# Side-chain changes in a minibinder against an alphaproteobacterial phosphohistidine phosphatase

The binder covers a surface built largely from loops and rich in lysine and arginine, with a few hydrophobic and acidic side chains among them. This surface belongs to a phosphohistidine phosphatase from Alphaproteobacteria, and the 80-residue minibinder lays two helices across it. All structures and effects on binding described here are computed by structure prediction, and none has been measured in a laboratory.

Target sequence: MRRLILLRHAKTEIWHEGLSDRDRKLVERGHQDAETVAAQLDAIGWAPDHALVSTARRTRETWRHVHEVFPACDVKLSDSLYLASVPTLTDLVAQAANACSTLIVIGHNPGLHDLAVAIMRKSGASDPRVARKLEEKLPTGTAVLFESDEDETFIPVHFRMTGWVRRKALLS

Starting binder sequence: GKEKEIMLEILNEILDDLDEEFENSSNLFEFLMGVVKNSGLGEAEKRRRQRQIIEEFLKIAYKLEAKIKIVEDAIKKLAQ

Backbone model:
């Protein structure tokens, strides 16, 4: 693995009666933002070849937009990614790293944000302003980009934060 | 120009913050509904408390949605 993309699912609907958290779906802006993030990943040449996706509806719907742009990307849907902790995320990324070049993980906060910050603190960032913003938050529909100089297993100190792709085309 | 770009950045930061407040409110709502559901209260009392939680949450949620729409419309207009 040489590239890691950590994508928080896009904007999700409010609760309504009879709806479980797992079944909350993207709102229209969420669909538009996911489409924009996928197009931006394509524009910068960050095409994922493998995806780890939570089984929640909001992460599966975010994945659908990514898959439309990258149809050759295979996917593993995993219940373990639903609201996953940093140790669980780290283990899943490490397992996938030996079988792909560019991994995308579509998941949830706080675990996804905490993992992104932990990697960035070990490896550094290309832009200190983006690093500071990531320290504060990881918004919905935002992808954090990490790259190693070598195709290797997941060694966090080697995966430098090169930037992020915002859910809004005008933010990067 | 630069002024337009700065304004779009500010509006998108505000939108990010509103989206996060919306998610935090939804998470608190789901938690409180679960506490009532799993309580030892009678069914009539559960329904009464759940209706109260729903009413307070919808009040908060509608205010947040209104602010989000204002910021979204401003971004859309400025980006044209």

Each mutant is made from, and compared with, the best design so far, called the reference. The starting binder is the first reference.

## 1. D19Q

With D19Q, in the binder's first helix, predicted affinity falls sharply. Binder Asp19 rests against target Lys11 and forms salt bridges with Lys11, Arg29 and Arg167. Glutamine can form hydrogen bonds but has no charge to offer this basic cluster, which probably explains why the mutant cannot be placed reliably on the target. Asp19 is kept.

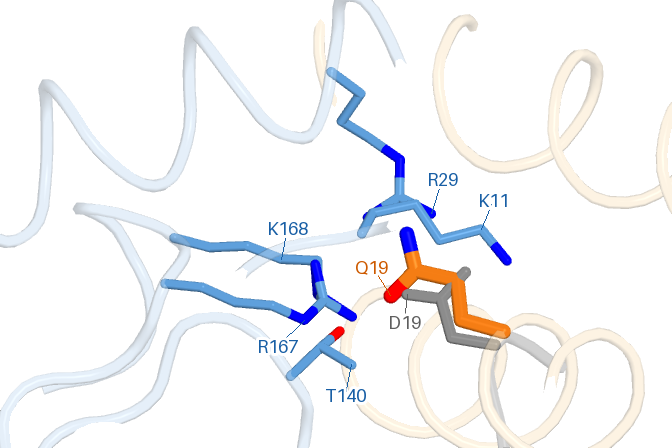
D19Q laid onto the reference pose, with the old side chain gray, the new one orange, and target Lys11, Arg29, Thr140, Arg167 and Lys168 blue. The close-ups each come from a single predicted structure, whose polar contacts are dashed; only those that persist from model to model count as bonds in the text.

## 2. E72T

The second-helix change E72T is computed to be strongly unfavorable. In the reference, binder Glu72 lies along target Arg29 and pairs with its charge. Threonine is short, neutral and less suited to a helix, so both reach and attraction are likely lost. The mutant's position is uncertain, and the reference stands.

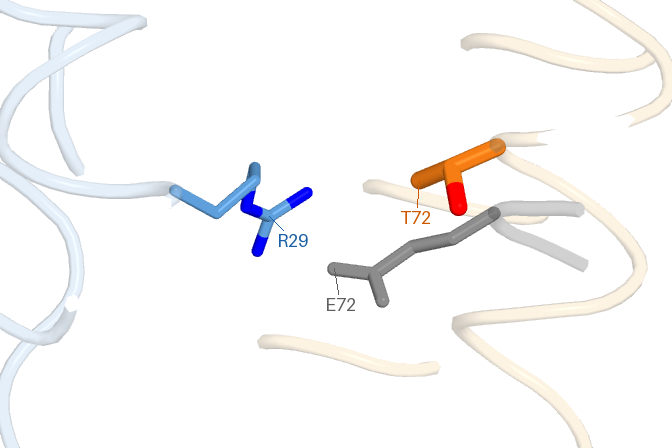
E72T beside target Arg29.

## 3. E65I

E65I, also in the second helix, comes out far behind in the prediction and is dropped. Binder Glu65 only grazes target Ile14, yet placing a hydrophobic residue there leaves no dependable binding mode. So slight a contact does not explain so large a loss.

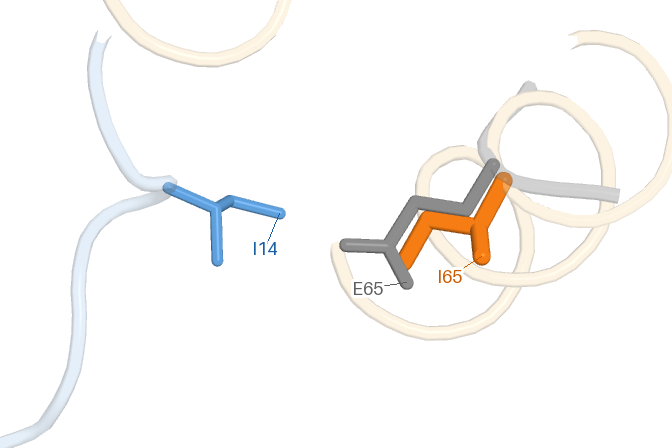
E65I superimposed on the reference pose, near target Ile14.

## 4. I54L

Predicted affinity is about the same with I54L. Binder Ile54, in the second helix, touches target Trp15, whereas leucine makes no lasting contact. Elsewhere, binder Ser26 gains a hydrogen bond to the Trp15 backbone, and binder Glu13 loses its salt bridge to target Lys137. These shifts may offset one another, and Ile54 stays.

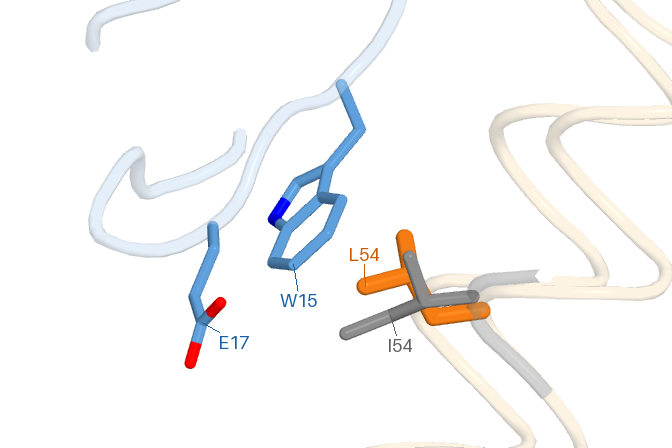
I54L with target Trp15 and Glu17.

## 5. E9M

E9M is predicted to diminish binding and is not carried forward. Binder Glu9, in the first helix, has no persistent target partner in the reference, and the mutant has no well-defined placement. The contacts offer no explanation, although removing a negative charge could weaken long-range attraction to this basic surface.

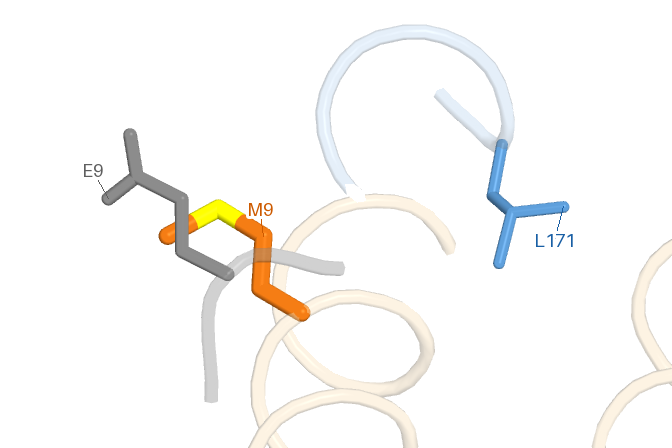
E9M near target Leu171.

## 6. D19Y

The modelled interface deteriorates with D19Y. A bulky neutral ring replaces the binder carboxylate that links target Lys11, Arg29 and Arg167, and no trustworthy pose results. The penalty is smaller than for glutamine, but both results suggest that this site favors a negative charge. The reference is unchanged.

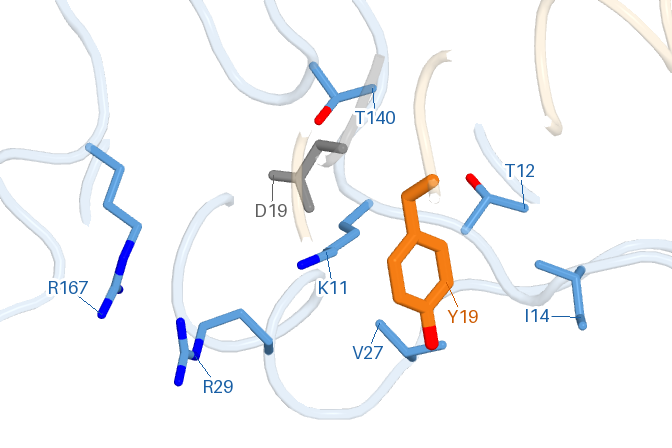
D19Y among target Lys11, Thr12, Ile14, Val27, Arg29, Thr140 and Arg167.

## 7. F22L

With F22L, in the first helix, predicted affinity rises sharply. Binder Phe22 contacts target Glu13 and Ile14, while leucine keeps only Ile14. Binder Phe57 also loses its contact with Ile14. Since no contact is added, the gain may lie in fit: a smaller aliphatic side chain could settle against the isoleucine without crowding the target loop. This mutant becomes the reference.

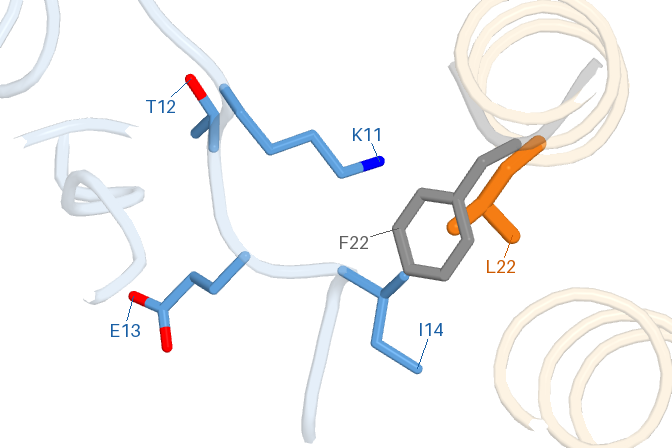
F22L against target Lys11, Thr12, Glu13 and Ile14.

## 8. E72Y

E72Y comes out behind in the prediction. The tyrosine still lies against target Arg29 and adds a hydrogen bond to target Gln32, while binder Leu8 gains a contact with target Leu171. The salt bridge to Arg29 is gone, however. Taken with the threonine result, this suggests that the charge pair is worth more than the added contacts. Glu72 is retained.

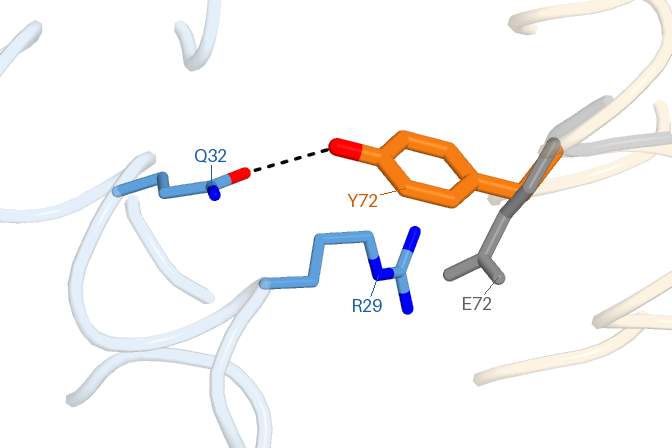
E72Y with target Arg29 and Gln32.

## 9. E20Q

The first-helix change E20Q is computed to be roughly neutral. Binder Glu20 forms a salt bridge with target Arg8, whereas glutamine merely brushes target Lys137. Binder Glu23 switches its salt bridge from target Arg24 to Arg8, so a neighboring acid may be covering for the lost one. The change is not adopted.

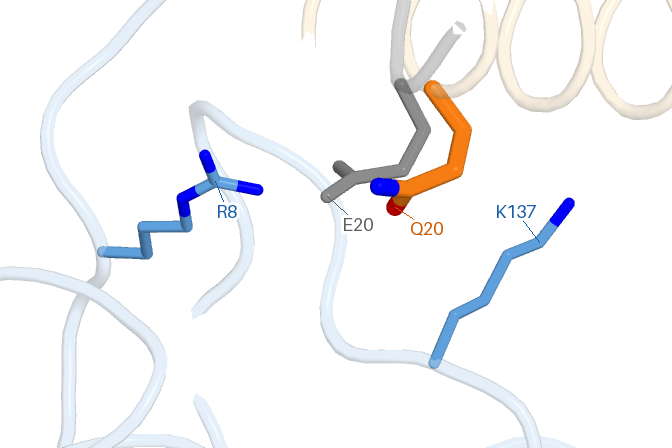
E20Q with target Arg8 and Lys137.

## 10. L15D

The modelled interface deteriorates severely with L15D. Binder Leu15, in the first helix, sits against target Arg29 and Arg167. The mutant adopts a different pose, in which its aspartate pairs with target Lys137. Arginine offers a hydrocarbon stem as well as a charge, and leucine's packing there may help set the binder's position. Added acid is thus not always favored on a basic surface, and Leu15 stays.

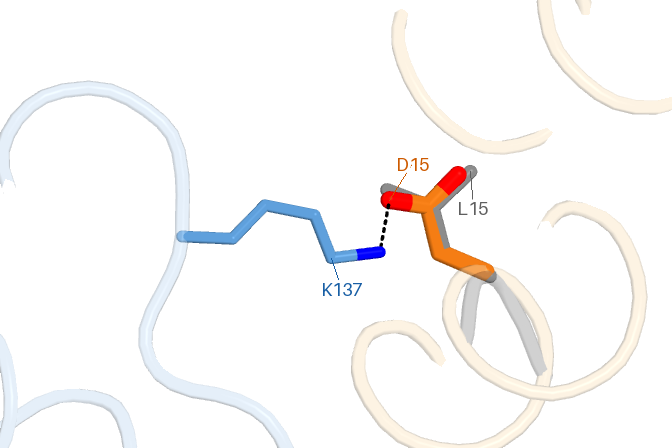
L15D near target Lys137, with the reference binder laid onto the new pose.

## 11. N12D

N12D comes out level with the reference in the prediction. Binder Asn12, in the first helix, hydrogen-bonds to target Arg167, including through a backbone interaction. Aspartate instead forms salt bridges with target Arg166 and Arg167. One set of polar interactions apparently replaces another of similar value, and Asn12 is kept.

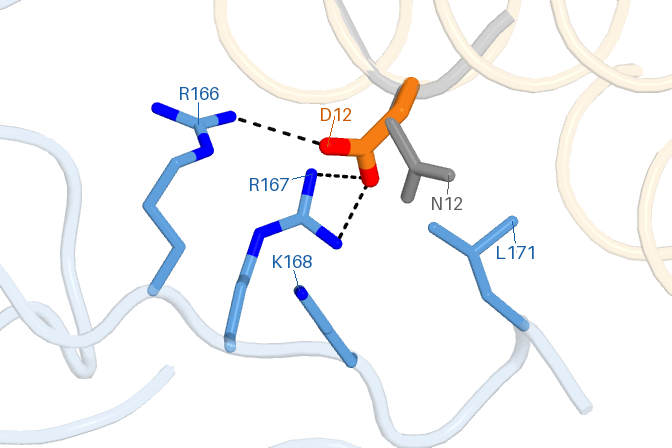
N12D beside target Arg166, Arg167, Lys168 and Leu171.

## 12. E30M

Predicted affinity hardly moves with E30M. Binder Glu30, in the first helix, makes only glancing contact with target Trp15. Methionine leans on target Asp21 instead, while binder Glu65 loses its packing against target Ile14. The exchange seems to bring no net benefit, so the reference remains as it is.

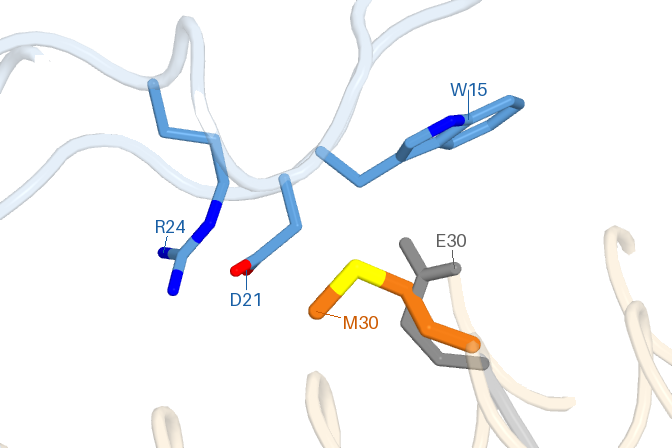
E30M near target Trp15, Asp21 and Arg24.

## 13. E65W

E65W is predicted to diminish binding greatly. Binder Glu65 lies against target Ile14 in the current reference, and with tryptophan there the complex cannot be modelled with confidence. Isoleucine and tryptophan differ widely in shape but both fare badly, which hints that the glutamate's charge or polarity matters. Glu65 is retained.

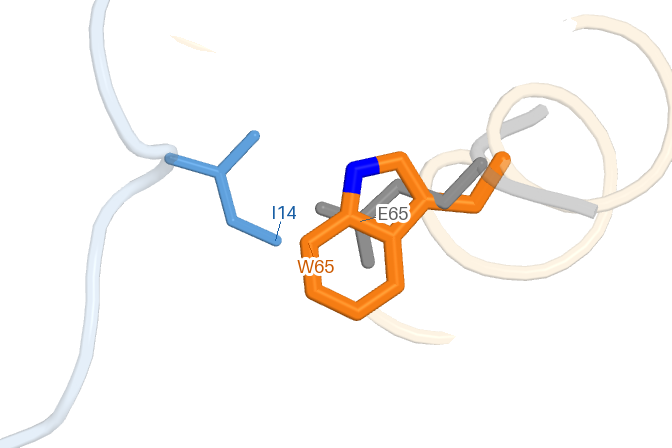
E65W next to target Ile14.

## 14. F57H

The modelled interface improves with F57H, in the second helix. Binder Phe57 contacts target Trp15, whereas histidine contacts both Ile14 and Trp15 and hydrogen-bonds to the Trp15 backbone. Binder Ser26 also gains packing on Ile14 and a hydrogen bond to that backbone, and binder Asp19 gains a salt bridge with target Arg167.

In exchange, binder Asn12 loses its backbone hydrogen bond with Arg167, and binder Ile54 and Glu65 part from Trp15 and Ile14, respectively. A smaller, polar ring plausibly suits a loop that exposes both hydrophobic side chains and backbone groups. The reference becomes F22L+F57H.

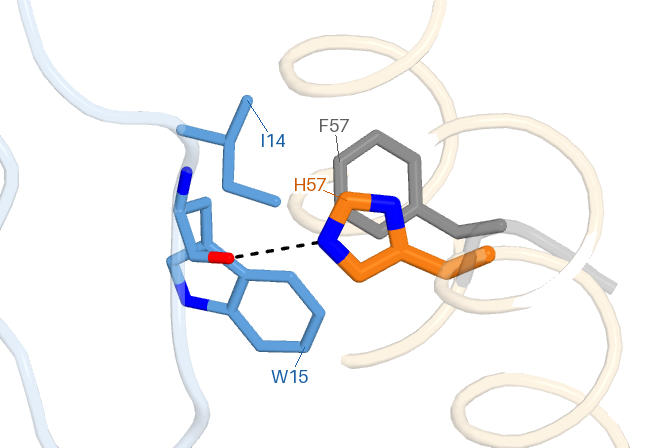
F57H with target Ile14 and Trp15.

## 15. M33Y

M33Y, in the first helix, is computed to be favorable. Binder Met33 touches target Trp15. Tyrosine preserves that contact and extends to target Glu17, packing against it and forming a hydrogen bond. Binder Asn12 recovers its backbone hydrogen bond with target Arg167, while binder Phe29 loses contact with Trp15. The likely advantage is a ring for the tryptophan combined with a hydroxyl for the nearby acid. The reference becomes F22L+M33Y+F57H.

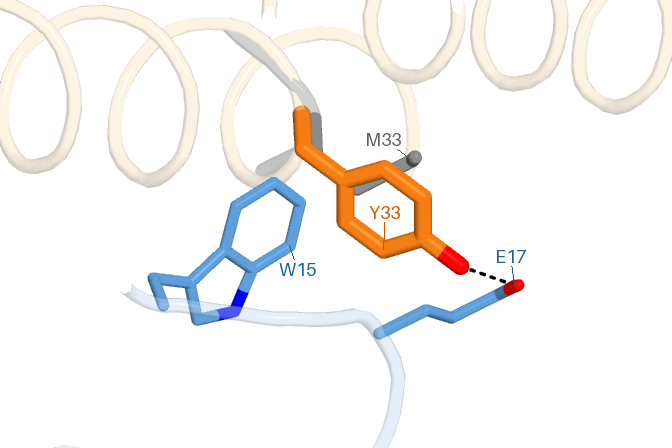
M33Y beside target Trp15 and Glu17.

## 16. E30I

With E30I, predicted affinity falls. In this reference, binder Glu30 rests on target Trp15, close to the like charge of target Asp21. Isoleucine keeps the Trp15 contact and removes that repulsion. Binder Ile54 and Ala61 gain contacts with target Trp15 and Ile14, respectively, and binder Glu65 pairs with target Lys11.

However, binder Ser26 and His57 both lose contact with Ile14, and Ser26 loses its hydrogen bond to the Trp15 backbone. Methionine is tolerated here in an earlier reference, so isoleucine's branched shape may be more responsible than the loss of charge. Glu30 is kept.

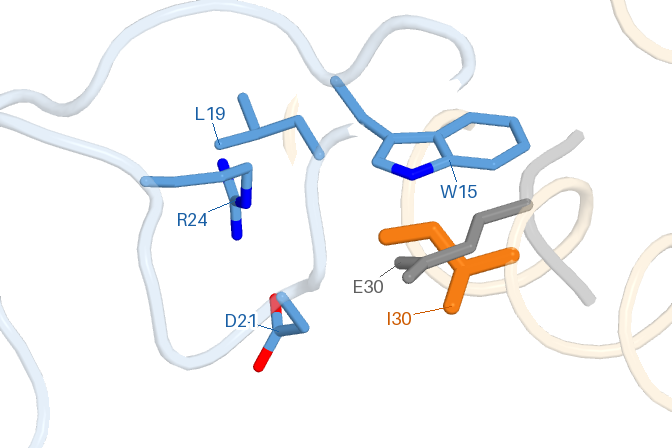
E30I among target Trp15, Leu19, Asp21 and Arg24.

## The resulting design and what the target favors

The best design of the series is F22L+M33Y+F57H. It comes out far ahead of the starting binder in the prediction, and its interface is modelled with confidence.

Final binder sequence: GKEKEIMLEILNEILDDLDEELENSSNLFEFLYGVVKNSGLGEAEKRRRQRQIIEEHLKIAYKLEAKIKIVEDAIKKLAQ

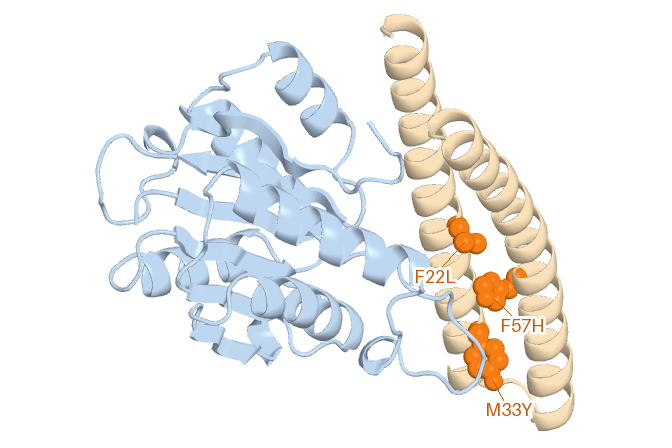
The final complex, with the target pale blue, the binder pale orange, and the side chains of F22L+M33Y+F57H as orange spheres.

The predictions favor acidic side chains matched to the target's basic ones. The clearest cases are binder Asp19, paired with target Lys11 and Arg29, and binder Glu72, also paired with Arg29. Binder Glu9 and Glu13 meet target Lys133 in the final model, and binder Asp16, Asp17, Glu20 and Glu23 extend the network. Of these six, only two are varied: Glu9 is preferred over methionine, while Glu20 tolerates glutamine. Within this charged region, binder position 15 favors leucine, packed against target Arg29 and Arg167.

At the target loop carrying Ile14, Trp15 and Glu17, the predictions favor close fit combined with hydrogen bonding. On the binder, this means leucine at position 22, a small polar ring such as histidine at 57, and tyrosine at 33.

The changes to avoid, according to the predictions, are neutral replacements for binder Asp19 or Glu72, aspartate at position 15, hydrophobic replacements for Glu9 or Glu65, and isoleucine at position 30. Extra contacts are a poor guide on their own, especially when they come at the cost of a well-placed charge pair.